# Nanobody designs against a DUF2019 domain-containing protein

The target is a DUF2019 domain-containing protein: MNPRIKEIWMESLKKIETAYRKFEEAAIKHAEATETGNYTQANKSYQVIAKSARYLKETNSIKQLSKLLDSESVGVRIWAATYLLPIFERNAMQILQSIASGNNIHSLTAKMTIDEWEKGTLIL

The starting nanobody, numbered sequentially along its chain: QVQLQESGGGLVQAGGSLRLSCTTSGFTSSDSVLSWFRQAPGEEREFVGAIRLSDGSTDYADSVKGRFTISRDNAKNTFYLQMNSLKTEDTAVYYCAKIVRPRGAPSPTHYPYWGQGTQVTVSS

Predicted complex (target, then binder):
């Protein structure tokens, strides 16, 4: 392999790992902000989640989020499951349905996400 | 930005009734959900009920079914929680929330915009 091409590949792998970690960290913060009504932090966290997910999709790495479906964080589980619906629908839907059976704000978010997915109006 | 203001809280005797109001601004889509949550001291914020703006359908927590009713007045951008047959365990800070899906974002997000809360105290 050309040494310059190898260096470019290694840089790309580091960027993918960074996007994965930023997605996870921002999903945790988004859930906390949602629970406390901190709209500014929730919006900031959403932008990081969306940007990270976009990069993972563009680099064909979105399926790495499947490792996050068992996270202790409800925020991580919701966001990872939502982005995995197009490729791992059964597993993602099971996670969202489990969250939706509760009685908190995340349960309502999960119910809305499920409804939009089933109606074909969820934009990923 | 979406703004929400609750009113109508207060002290009421068990068996009594109270109507809460939530005035909203910044309606963004017909897929929005308007919801009431409540929080007792030392507990997490719990779902009370919701109304979907697209079709007017309602959903309620089991603990309040048959006693609480959500309605809205579209002309006033206001929705209500009518609370009948109040119990001491209904004592809480009540929050209205508007859950919206932002257009133009490449990801599926439901931003819950919270009001500041109104205290309901049910005395025995």

All structures and binding effects here are computed, not measured.

## 1. Y111->L

The binder's Y111, in CDR3, rests against target helix residues A42 and N43. What does leucine do here?

Result: Predicted binding is improved, and this becomes the working design. L111 only grazes the same residues, so added contact does not explain the gain. A smaller side chain may be easier to accommodate.

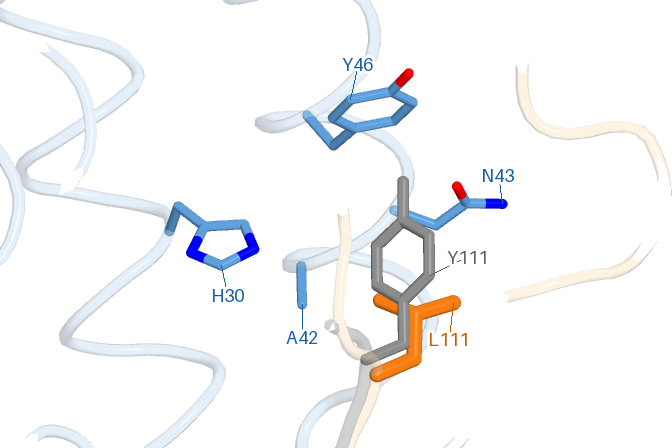
Y111->L near target A42 and N43, with the old side chain gray, the new one orange and target residues blue. In every panel, a dashed line is a polar contact in that particular model; the description keeps to bonds found in a majority of the models.

## 2. S35->P/P108->N

S35 in CDR1 grazes target L108, while the binder's P108 in CDR3 nestles among target W79, T82, L122 and L124. What happens with proline at 35 and asparagine at 108?

Result: The pair is predicted to be strongly deleterious and is dropped. P35 meets target L108. N108 keeps target W79 and hydrogen-bonds to T82, but loses both leucines. Lost hydrophobic contact or backbone strain from the new proline could be responsible.

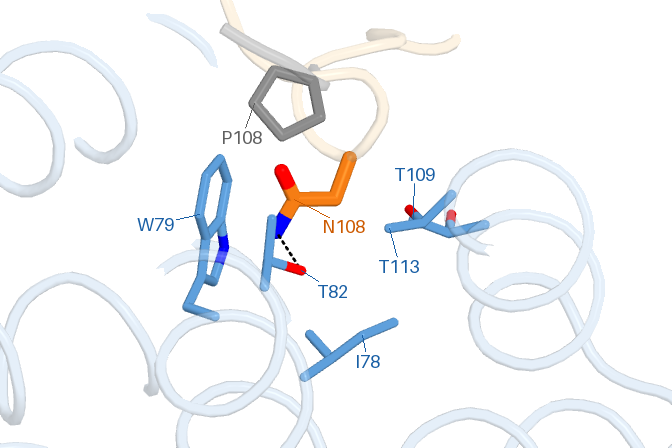
P108->N near target W79 and T82, with the old binder laid onto the new pose.

## 3. S35->M

The binder's S35 hardly reaches target L108. How does a longer, nonpolar methionine fare?

Result: This design is predicted to bind far worse, so serine stays. The complex cannot be modelled reliably, leaving methionine's contacts unknown. The position may have room only for a small residue.

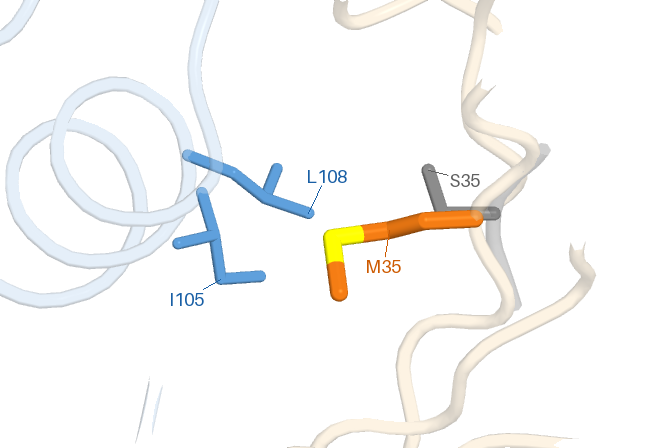
S35->M near target I105 and L108, with the variant laid onto the earlier design's pose.

## 4. T109->R

The binder's T109, in CDR3, lies against the rings of target Y46 and W79. What is the effect of arginine?

Result: Predicted binding is essentially unchanged, and the swap is not kept. R109 retains target Y46 and hydrogen-bonds to N43 but leaves W79. These changes, along with contact shifts elsewhere, may cancel out.

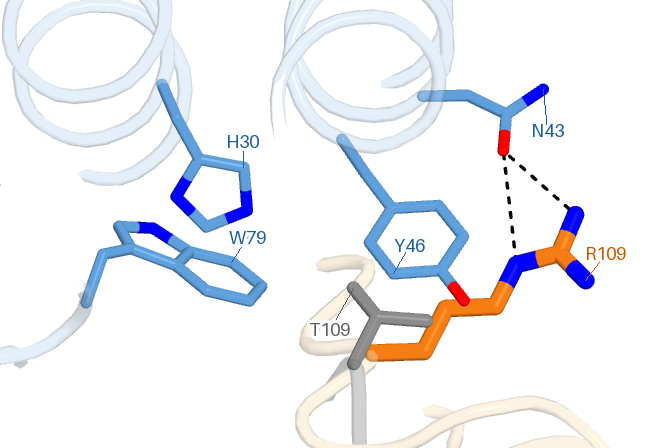
T109->R beside target N43, Y46 and W79.

## 5. Y113->W

Y113, at the end of CDR3, leans on target Y39. Does a larger ring system matter?

Result: The swap is predicted to be neutral, so tyrosine remains. W113 meets the same partner, while the binder's Q1 loses its contact with target Y39. The extra ring area appears to add little.

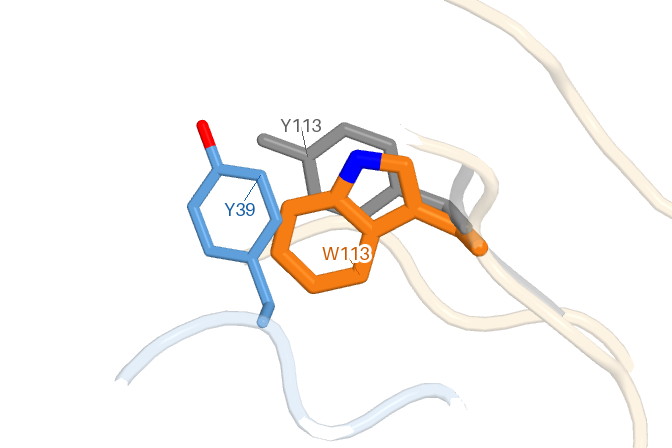
Y113->W next to target Y39.

## 6. R101->F/H110->R

In CDR3, R101 forms a salt bridge with target E116. H110 hydrogen-bonds to that glutamate and lies against it and target M112. What if they become phenylalanine and arginine, respectively?

Result: Predicted affinity is about the same, and neither swap is adopted. Both new residues contact target M112, and R110 hydrogen-bonds to target T113, but the bonds to E116 disappear. R110 may compensate by keeping a positive charge near this acidic patch.

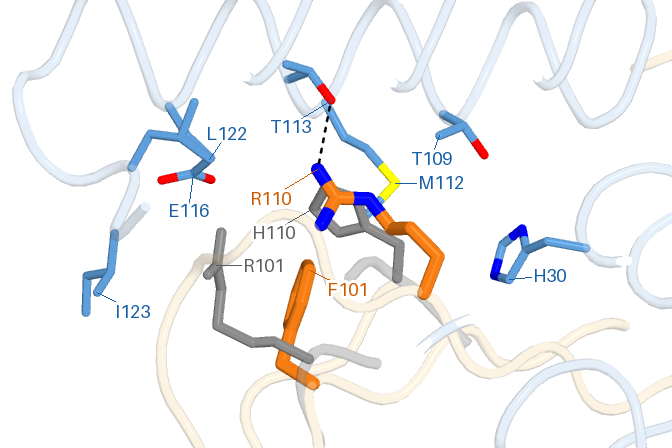
R101->F/H110->R around target M112, T113 and E116.

## 7. R52->Y

R52 in CDR2 makes a salt bridge with target D115 but also sits near the positive target K119. How does an uncharged tyrosine compare?

Result: The design is predicted to bind better and becomes the working design. Y52 only brushes target L108, K111 and M112. Relief of charge repulsion plausibly outweighs the lost salt bridge.

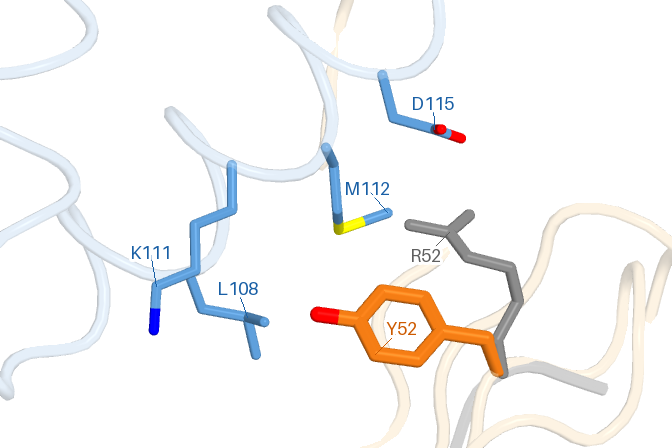
R52->Y near target L108, K111, M112 and D115.

## 8. D31->P/R101->Y

D31 in CDR1 lightly touches target M112, and the binder's R101 pairs with target E116. What follows from proline at 31 and tyrosine at 101?

Result: Predicted binding is greatly reduced, and the working design stands. P31 has no lasting target contact, Y101 touches target E116 without a salt bridge, and the binder's S107 loses a backbone hydrogen bond to target Y46. Losing the positive charge with no replacement is a likely cause, though the proline may contribute.

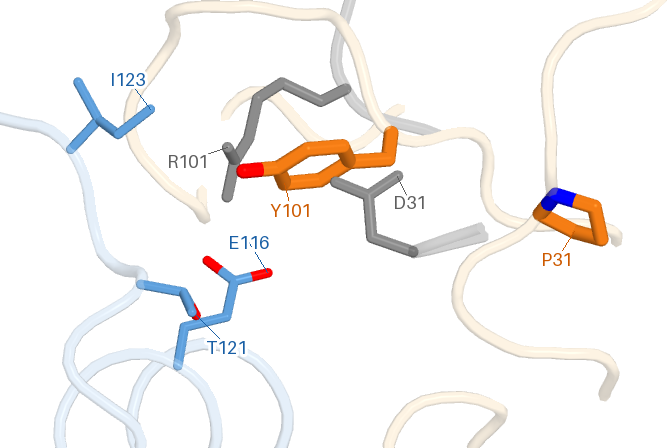
D31->P/R101->Y with target E116, T121 and I123.

## 9. H110->Y

The binder's H110 fits against target helix residues T109, M112, T113 and E116, hydrogen-bonding to the last. What does tyrosine change?

Result: Predicted affinity is lower, so histidine is retained. Y110 keeps the hydrogen bond but packs only against target M112, and the binder's S107 loses its hold on target Y46. The larger ring may fit this spot poorly and shift the loop.

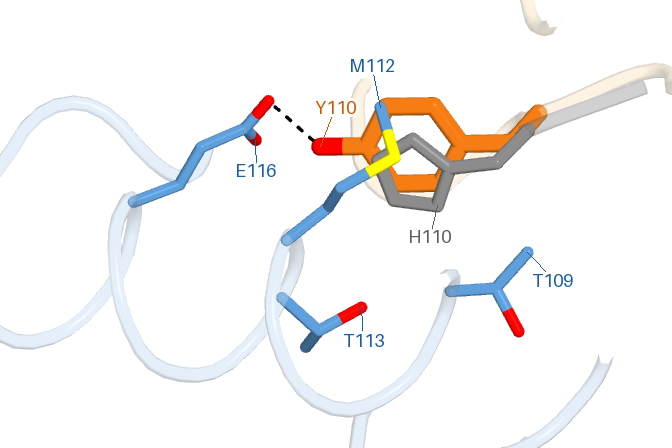
H110->Y among target T109, M112, T113 and E116.

## 10. P102->R/P112->T

In CDR3, P102 skims target N43, and P112 sits on target T34 and I105. How does the design fare with arginine at 102 and threonine at 112?

Result: The pair is predicted to be beneficial, and both swaps are carried forward. R102 hydrogen-bonds to target N43 and lies along Y46, while T112 keeps target I105. Arginine's reach may explain the gain, but neither swap is tested alone.

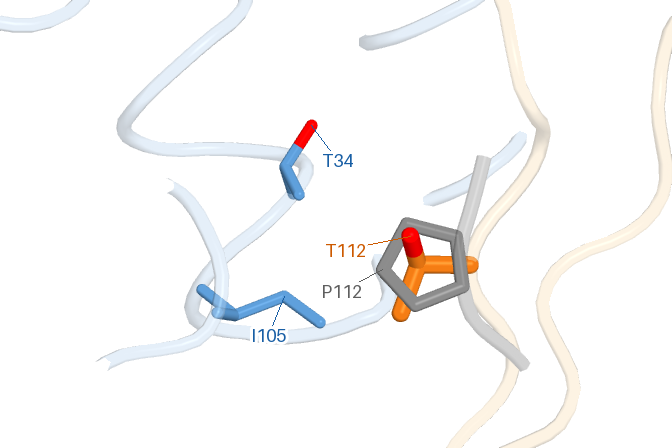
P112->T beside target T34 and I105.

## 11. P106->F/T109->G

P106 in CDR3 contacts target Y46, Y83 and L124, and the binder's T109 contacts target Y46 and W79. What comes of phenylalanine at 106 and glycine at 109?

Result: Predicted affinity is much higher, and both swaps join the working design. F106 makes a backbone hydrogen bond to target Y46, and G109 scarcely meets W79. The binder's P108 gains target Y83 and L124, and its H110 gains target T113. Removing a proline and adding a glycine may let the loop settle more closely, though the credit cannot be divided.

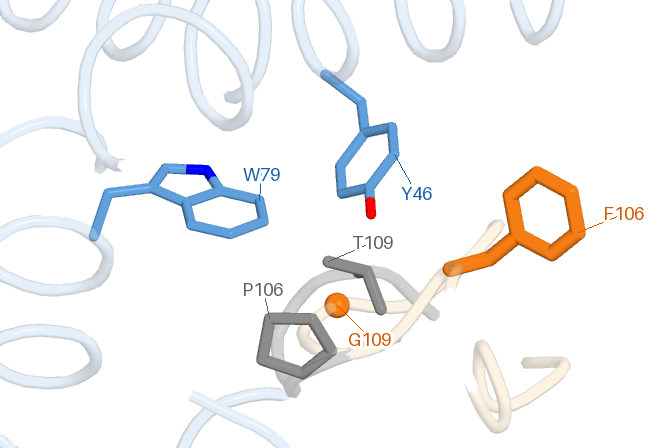
P106->F/T109->G near target Y46 and W79, with the old binder laid onto the new pose.

## 12. D59->E

D59 in CDR2 forms a salt bridge with target K111. Does lengthening the acidic side chain make a difference?

Result: Predicted binding stays about level, and aspartate is kept. E59 preserves the bridge and adds some packing against the lysine, suggesting that either length can serve.

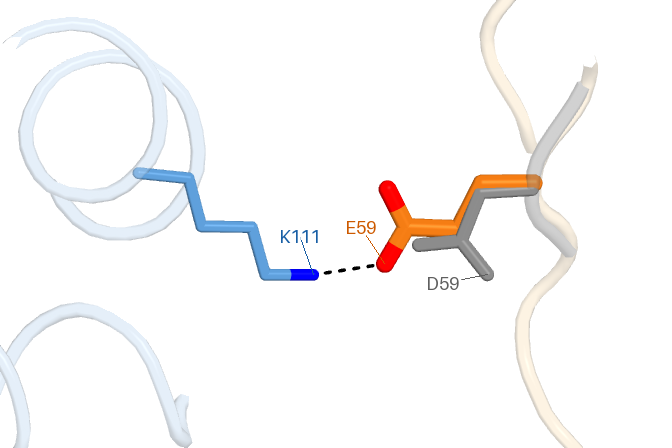
D59->E next to target K111.

## 13. R101->V

The binder's R101 now bridges to target D115 and E116 and rests against M112. What happens with a short, nonpolar valine?

Result: The swap is predicted to be strongly deleterious, so arginine stays. V101 makes no consistent target contact, and the binder's H110 loses packing against target T113 and E116. This single swap supports the idea that the acidic patch favors a long, positive partner.

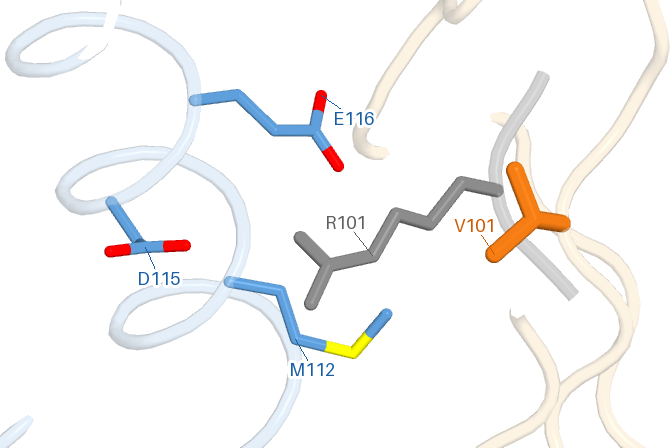
R101->V near target M112, D115 and E116.

## 14. I99->R/R102->G

I99 in CDR3 sits on the hydrophobic target residues I105, L108 and M112, while the binder's R102 engages target N43 and Y46. What do arginine at 99 and glycine at 102 do?

Result: The design is predicted to bind much worse and is set aside. R99 retains only target M112, and G102 has no stable contact. Placing a charge on a nonpolar surface and removing R102's interactions could each be costly.

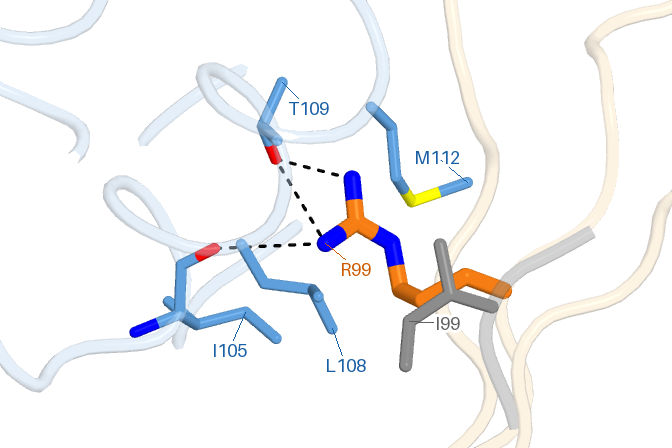
I99->R among target I105, L108 and M112.

## 15. Y113->M

The binder's Y113 still lies against target Y39. How does a flexible, nonaromatic methionine compare?

Result: The swap is predicted to be neutral and is not adopted. M113 makes no persistent target contact, while the binder's R101 gains a hydrogen bond to the backbone of target M112. Since tryptophan is also tolerated, the contact with Y39 probably contributes little.

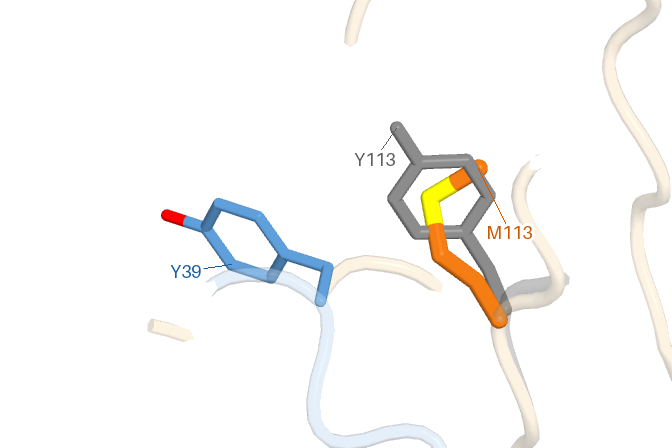
Y113->M near target Y39.

## What does this target want from a binder?

The best design overall carries R52->Y/P102->R/P106->F/T109->G/Y111->L/P112->T. It is predicted to bind far better than the start, and its interface is modelled with confidence.

Its sequence is: QVQLQESGGGLVQAGGSLRLSCTTSGFTSSDSVLSWFRQAPGEEREFVGAIYLSDGSTDYADSVKGRFTISRDNAKNTFYLQMNSLKTEDTAVYYCAKIVRRRGAFSPGHLTYWGQGTQVTVSS

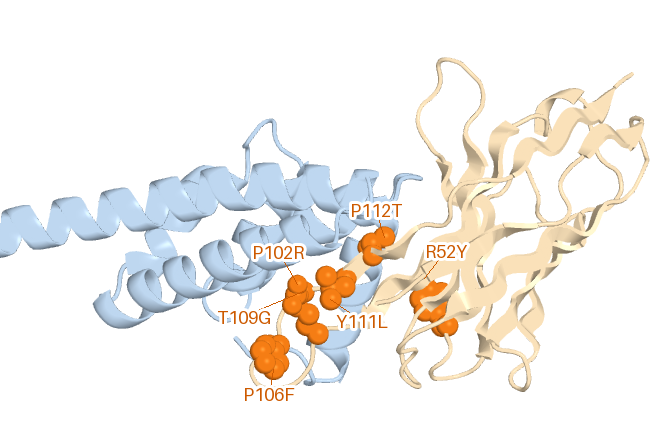
The final complex, with the target pale blue, the binder pale orange and side chains that differ from the start as orange spheres.

The predictions favor nonpolar cover for target I105, L108 and M112, supplied by the binder's V33, F37, I99 and W114. Of these, only I99 is varied, and only in a pair. The binder's framework also hydrogen-bonds to the target backbone through F47 and W114.

Around that surface, they favor matched charges: arginine at binder position 101 for target D115 and E116, an acid at 59 for target K111, and uncharged tyrosine over arginine at 52. Histidine suits binder position 110 better than tyrosine.

Along the rest of CDR3, they favor leucine over tyrosine at 111, R102 together with T112, and F106 together with G109, with P108 seated against target Y83, L122 and L124. Binder position 113 accepts several large side chains.

The predictions argue against methionine at binder position 35 and against removing the charge at 101 without a nearby replacement. Paired swaps also warn, less directly, against proline at 31 or 35, a charge at 99, glycine at 102 and a polar residue at 108.